Biochemist: The target is Regenerating islet-derived protein 4, with this sequence: MASKGVRLLLLLSWVAGPEVLSDILRPSCAPGWFYYRSHCYGYFRKLRNWSHAELECQSYGNGSHLASVLNQKEASVISKYITGYQRNLPVWIGLHDPQKKQLWQWTDGSTNLYRRWNPRTKSEARHCAEMNPKDKFLTWNKNGCANRQHFLCKYKT

The starting design is a 70-residue minibinder: QPSFVDLLYDPEEDDYFVHYFDPERGAPVFEPLSEVSGAKRAFFERLIAEARRLAGDGRALRFRVDLRRQ

The predicted pose of the binder on its target:
């Protein structure tokens, strides 16, 4: 009696083809990424300039980009993930100023107006945004896009 | 894949973040305990209580619980 459910699950796992197993498992996140509220996040301890980081995020598929940060709850989860695993170096996010006119936009196309600039951040010749480790990644600094930083990717599931 | 749960204490909010594999999502999940409900929340609260008892201080910033050894 108690083994009937176990036998059904074993049959599904052993006889199901790769396509059916993929649907059953429904891998909503790429390997090594974490899930939060219908999005997958990938944190990368690789040093890339902003453009190369963006291209690398896109290379993981699923419409991935450098991460947008669109509300305080999302910012808090990202902050606690990075600080909770004891990381303390700047991290590229998807906010940038491609026209060099201080007209900042998310590379993933989000039009959300949530902004958390570090009030001490300088603007001259700085057209890419990074999360500020000194404020537990809750505020953002402007930085030169050629600087090499760790980066965060994100996509919607 | 993961046979463990990470319990990350946030002393500023006096709250925990949980990092665990969720079979329903098919992915590792990272979220604050305050956003977890039902039996899943009760399970993590019991793990936290046991981890704090074993640590003796209750201020450790990260606990990893190996679910295979429970």

Where does it sit?

Structural biologist: Along the target's F34–Y36 strand and nearby loops, and against the helix bearing V77, K80 and Y81. All structures and binding effects here come from computation, not measurement.

Biochemist: Does the binder edit E35A hurt binding?

Structural biologist: Yes, badly: the prediction finds no reliable pose. This loop glutamate hydrogen-bonds to target Y36 and forms a salt bridge with R37. Alanine can do neither.

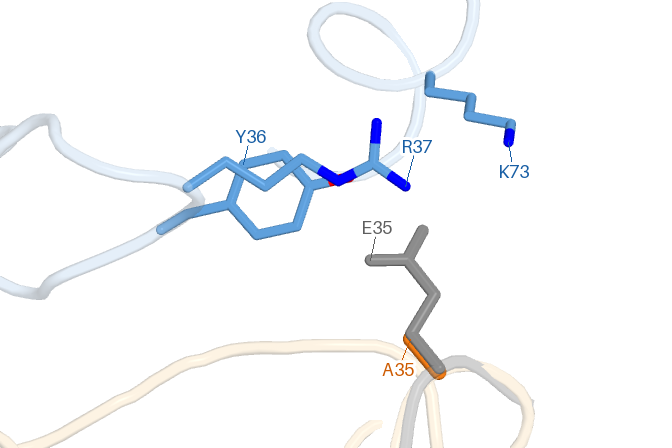
E35A overlaid on the earlier pose near Y36, R37 and K73, with the old side chain gray, the new orange and target residues blue. Here and below, any dashes link polar atoms that lie close in one sampled model; some don't hold up in repeat predictions, and the text doesn't count them.

Biochemist: Would you expect E12I with E35K to help?

Structural biologist: No, it should greatly hinder engagement, and the pose becomes uncertain. Isoleucine cannot keep loop residue E12's salt bridges to target K80 and K136, while lysine may repel R37.

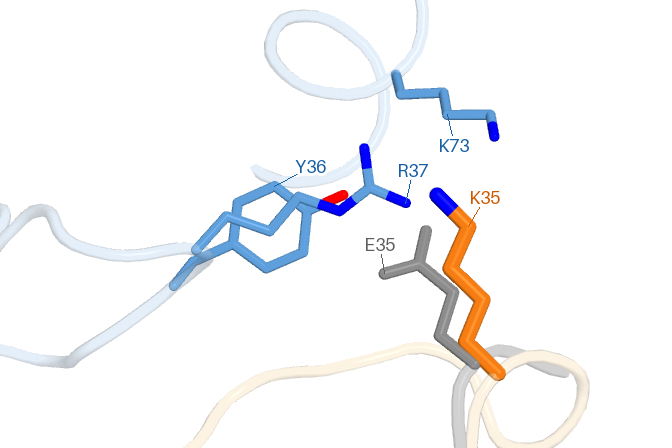
E35K overlaid on the earlier pose near target Y36, R37 and K73.

Biochemist: What's the verdict on R25S, E31F and R62A?

Structural biologist: Unfavourable, with much weaker predicted binding and no dependable pose. The original side chains touch target Y35, Y36 and Y85 respectively, so any edit could be responsible.

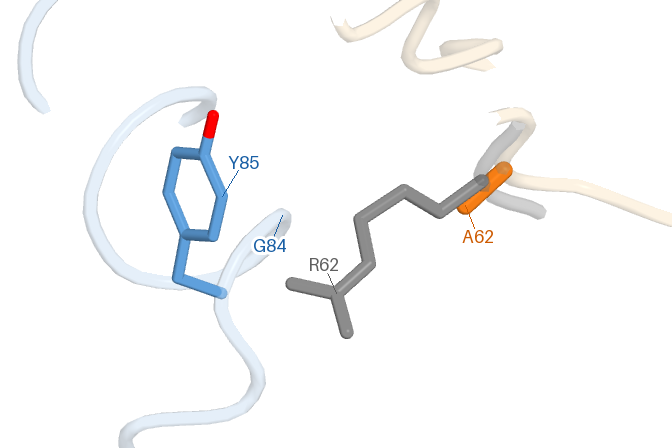
R62A overlaid on the earlier pose near target G84 and Y85.

Biochemist: Do D15E and P28E improve or spoil binding?

Structural biologist: They improve it in the prediction, making this mutant the incumbent. The pose shifts, but position 28 keeps its backbone hydrogen bond with target Y35, and 15 still has no steady partner. The contacts don't explain the gain.

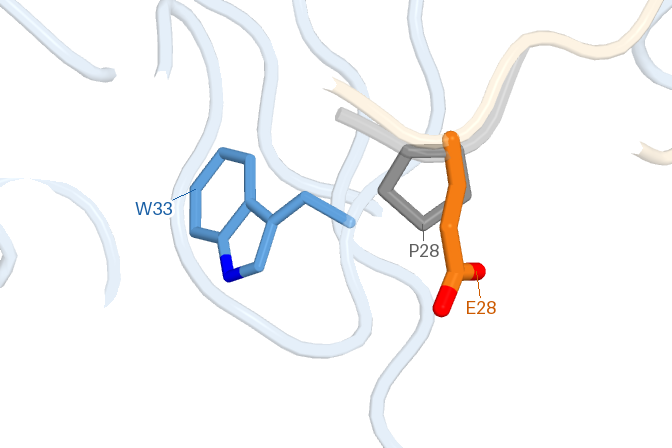
P28E near target W33, with the old binder overlaid on the new pose.

Biochemist: Do F30Y and F43L hurt?

Structural biologist: Yes, predicted binding falls sharply, with no trustworthy pose. Binder F30, on the third strand, nestles among target F34, V77, K80 and Y81, where a hydroxyl may fit poorly. Helical F43 only grazes target L9, but its edit could matter too.

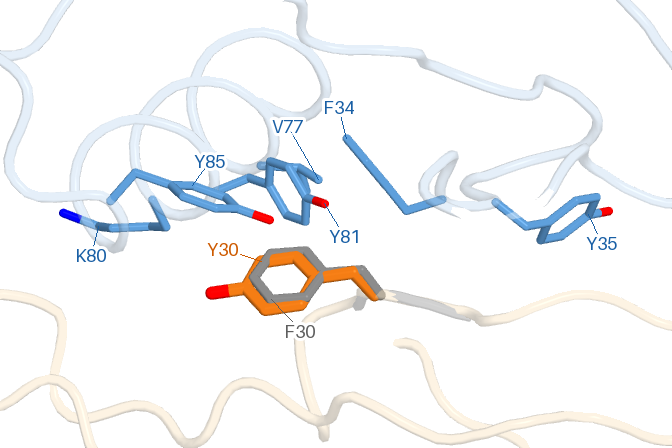
F30Y among target F34, Y35, V77, K80, Y81 and Y85.

Biochemist: Should F17Y, F30I and F63E help?

Structural biologist: Yes, they should, and they join the incumbent. I30 keeps phenylalanine's partners, Y17 adds target S76 to V77 and K80, and position 63 stays uninvolved. As the pose shifts, binder E13 gains salt bridges to K73 and K80 and a hydrogen bond to S76, while binder D6 leaves Y85. No edit earns sole credit.

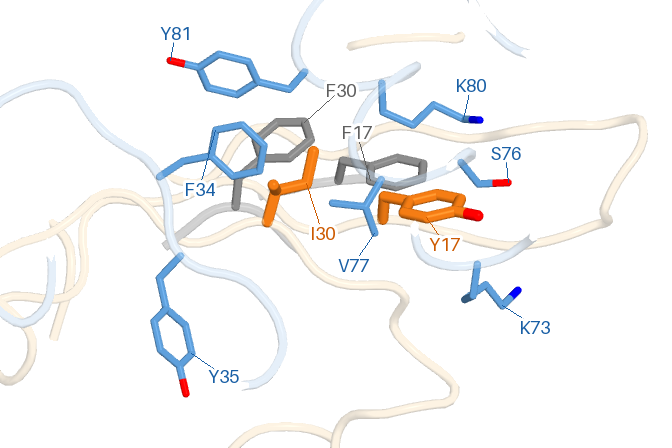
F30I and F17Y near target F34, S76, V77, K80 and Y81.

Biochemist: Your verdict on F21L with P32S?

Structural biologist: Very unfavourable for modelled binding, leaving the pose unresolved. Serine lacks the proline ring that rests against target K73. Binder F21 has no steady contact but might support the fold.

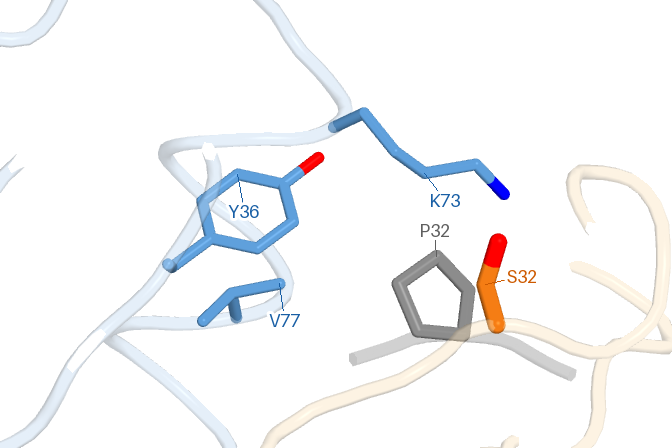
P32S overlaid on the earlier pose near target Y36, K73 and V77.

Biochemist: Do E13H and E15S improve or spoil things?

Structural biologist: They badly spoil predicted binding. In the incumbent, both glutamates pair with target K73, and E13 also holds S76 and K80. Neither replacement keeps a steady contact. The binder shifts, losing I30's backbone bond to Y35 and touching target W14 instead.

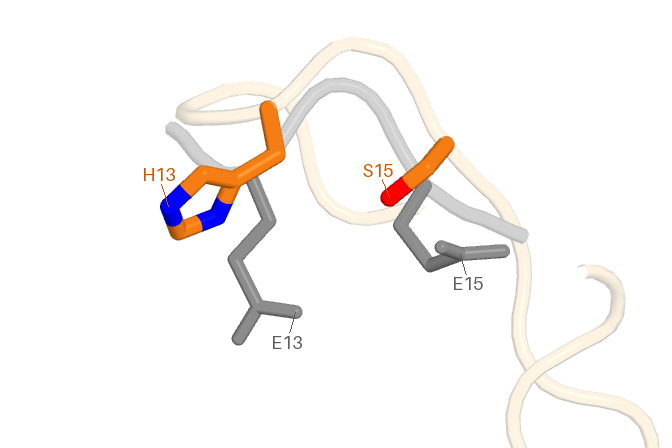
E13H and E15S, with the old binder overlaid on the new pose and no target residue close enough to draw.

Biochemist: Do Y17F, F21Y and P23R hurt?

Structural biologist: Yes, modelled binding weakens and the pose differs. F17 touches the same target residues as tyrosine, and positions 21 and 23 have no steady partners before or after, so the cause is unclear.

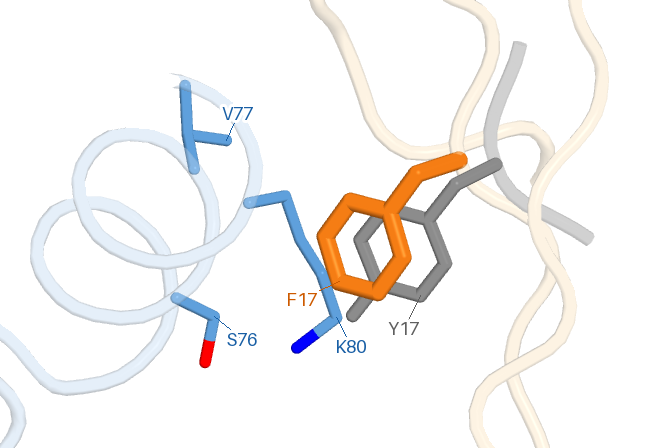
Y17F near target S76, V77 and K80, with the old binder overlaid on the new pose.

Biochemist: Would you expect L8I and E12K to help?

Structural biologist: Yes, engagement should improve, and both carry forward. On the first strand, isoleucine sits against target K80, which leucine only brushes, perhaps contributing to the gain. Position 12 now has no steady partner with either charge. Binder R62, however, ends up near the like-charged target R87.

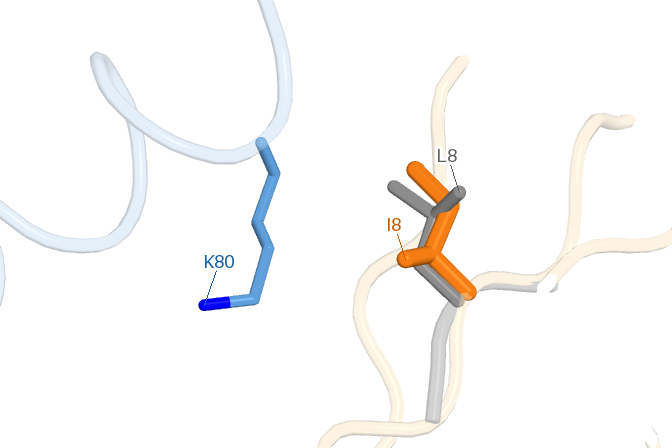
L8I beside target K80.

Biochemist: What's the verdict on D10E, E13D and E15S?

Structural biologist: Unfavourable: far weaker computed binding, with no convincing pose. The original acids pair with target K73 and K80. Two edits keep the charge but alter its reach, and the third removes it. Geometry may matter, though losing E15 could suffice.

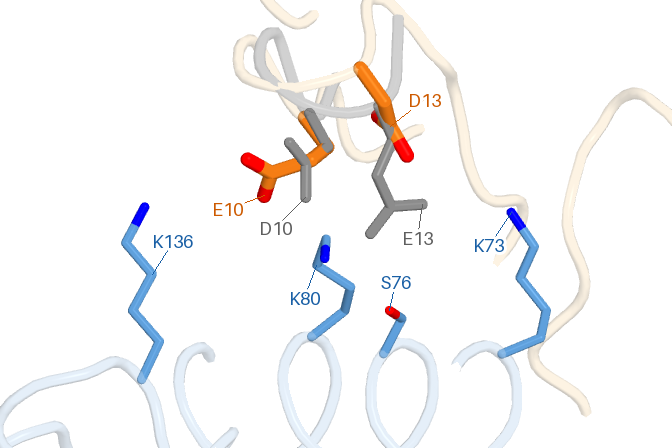
E13D and D10E overlaid on the earlier pose near target K73, S76, K80 and K136.

Biochemist: Does S3D improve or spoil binding?

Structural biologist: It improves predicted binding, giving a new incumbent. Neither residue at this loop position steadily touches the target. The pose shifts and binder R62 no longer lies near target R87, so the benefit may be indirect relief of repulsion.

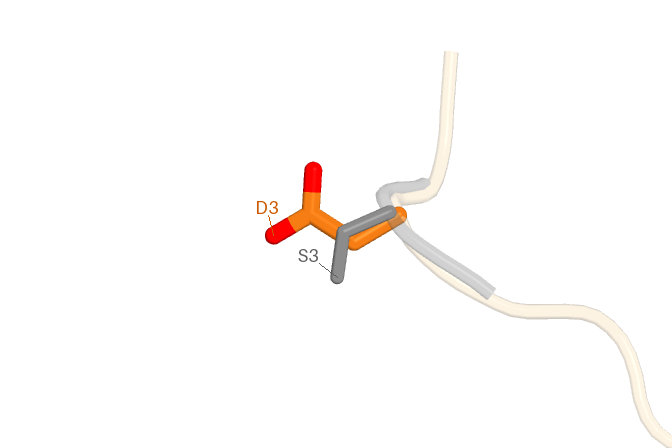
S3D, with no target residue close enough to draw.

Biochemist: Do E35Q and R62H hurt?

Structural biologist: Yes, severely, in the prediction. Glutamine keeps the contacts with target Y36 but loses the R37 salt bridge. On the fourth strand, the shorter histidine loses arginine's hydrogen bonds to T83 and the K80 backbone.

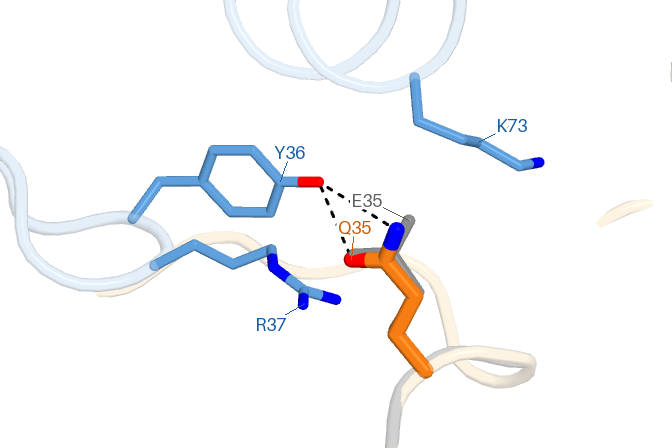
E35Q near target Y36, R37 and K73, with the old binder overlaid on the new pose.

Biochemist: Should H19K with G26L help?

Structural biologist: No, predicted engagement seems unaffected, so the incumbent stays. Lysine lies against target Y81 as histidine does, and leucine makes fuller contact with P27 than glycine, without evident benefit.

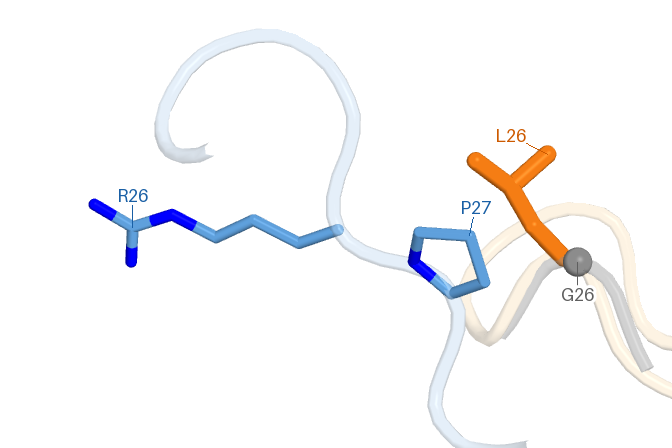
G26L beside target R26 and P27.

Biochemist: And the verdict on E31D with R62K?

Structural biologist: Unfavourable, with much weaker modelled binding despite conserved charges. The shorter aspartate scarcely reaches target Y36, and lysine loses arginine's hydrogen bonds, merely skimming G84. In the shifted pose, binder R25 also loses its bond to Y35.

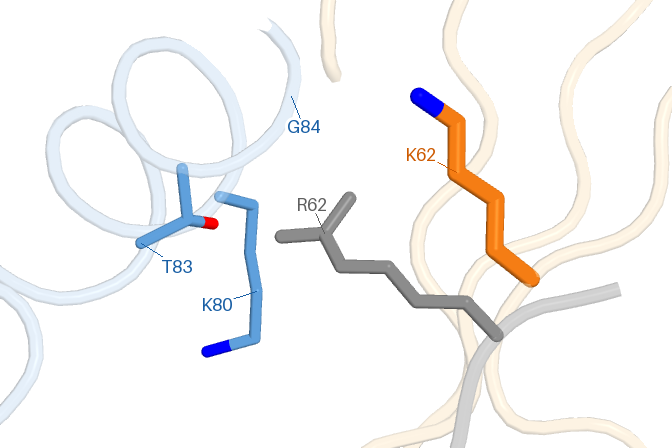
R62K near target K80, T83 and G84.

Biochemist: Do E13G, E28D and I30Y improve or spoil binding?

Structural biologist: They spoil it greatly in the model, and no pose is credible. Glycine cannot reach the target lysines, aspartate shortens a side chain now touching target F34, and tyrosine again puts a hydroxyl into a largely hydrophobic patch. Each could contribute.

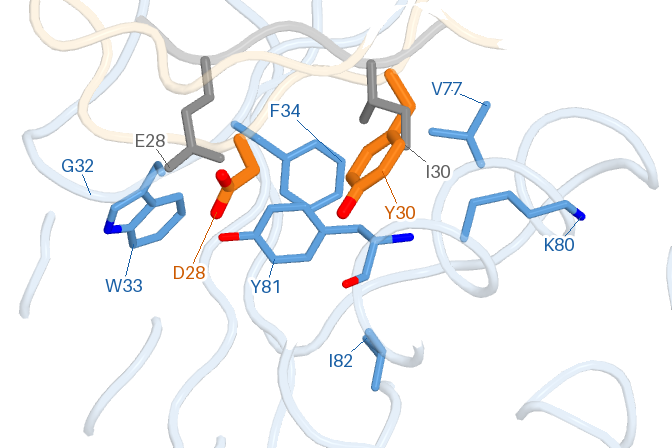
I30Y and E28D overlaid on the earlier pose near target W33, F34, V77, K80 and Y81.

Biochemist: Do V29I and P32Y hurt?

Structural biologist: Yes, computed binding drops steeply, without a settled pose. V29 lies against target Y35, and P32 against Y36 and K73. Larger residues may crowd this strand, or proline's rigidity may be missed.

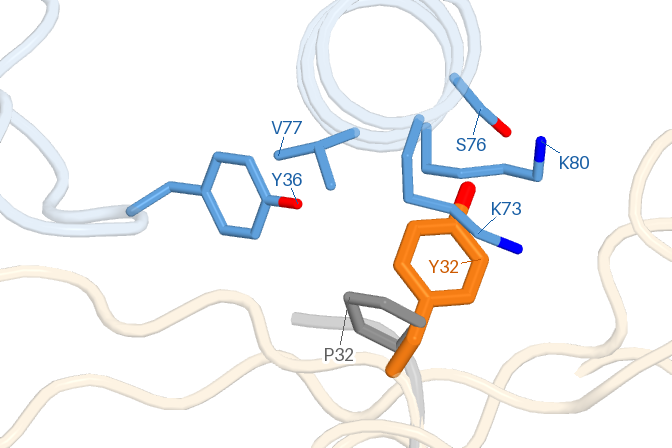
P32Y overlaid on the earlier pose near target Y36, K73, S76, V77 and K80.

Biochemist: Would you expect R25Q, E28M and R62H to help?

Structural biologist: No, they should hinder engagement. Glutamine still bonds to target S28 but loses the hydrogen bond to Y35. Methionine keeps the backbone pairing but loses contact with F34, and histidine again lacks a steady partner.

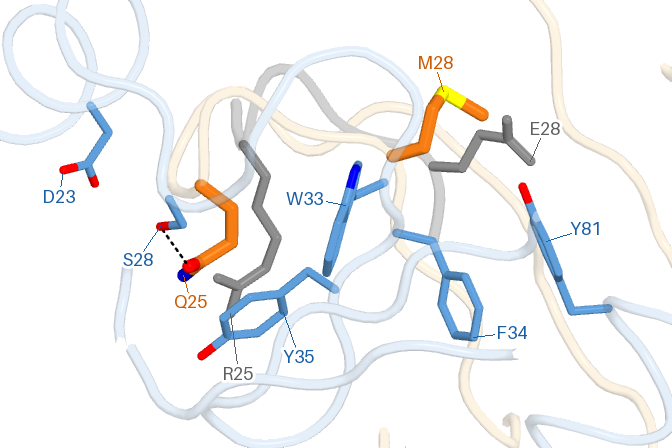
R25Q and E28M near target S28, W33, F34, Y35 and Y81.

Biochemist: Which design is best overall?

Structural biologist: The incumbent carrying S3D, L8I, E12K, D15E, F17Y, P28E, F30I and F63E. It is predicted to bind far better than the start, with a confidently modelled interface.

Its sequence is: QPDFVDLIYDPKEDEYYVHYFDPERGAEVIEPLSEVSGAKRAFFERLIAEARRLAGDGRALRERVDLRRQ

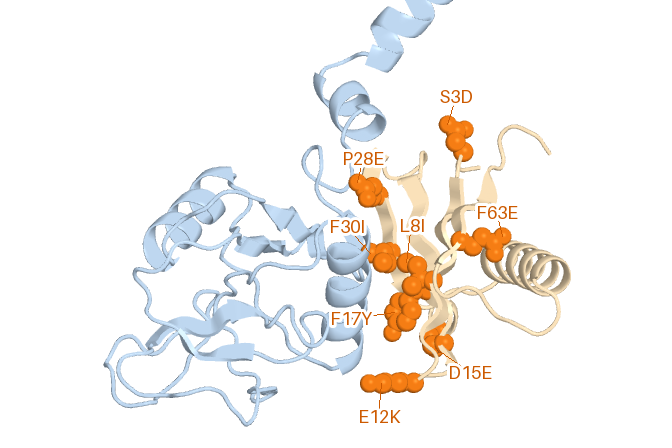
The final complex, with the target pale blue, the binder pale orange and changed side chains as orange spheres.

Biochemist: So what does this target want from a binder?

Structural biologist: The predictions favour a strand pairing with target Y35 through the backbone of binder positions 28 and 30, with hydrophobic I30 among F34, V77, K80 and Y81. Binder I8 and Y17 lie against the helix, while V29, E31 and P32 cover Y35 and Y36.

They also favour acids at binder positions 10, 13 and 15 facing target K73 and K80, glutamate at 35 facing R37, and hydrogen-bonding arginines at 25 and 62.

Avoid removing the acid at 35. Shortened acids, tyrosine at 30 and replacements for P32 or either arginine also look risky, though that evidence comes from combined edits.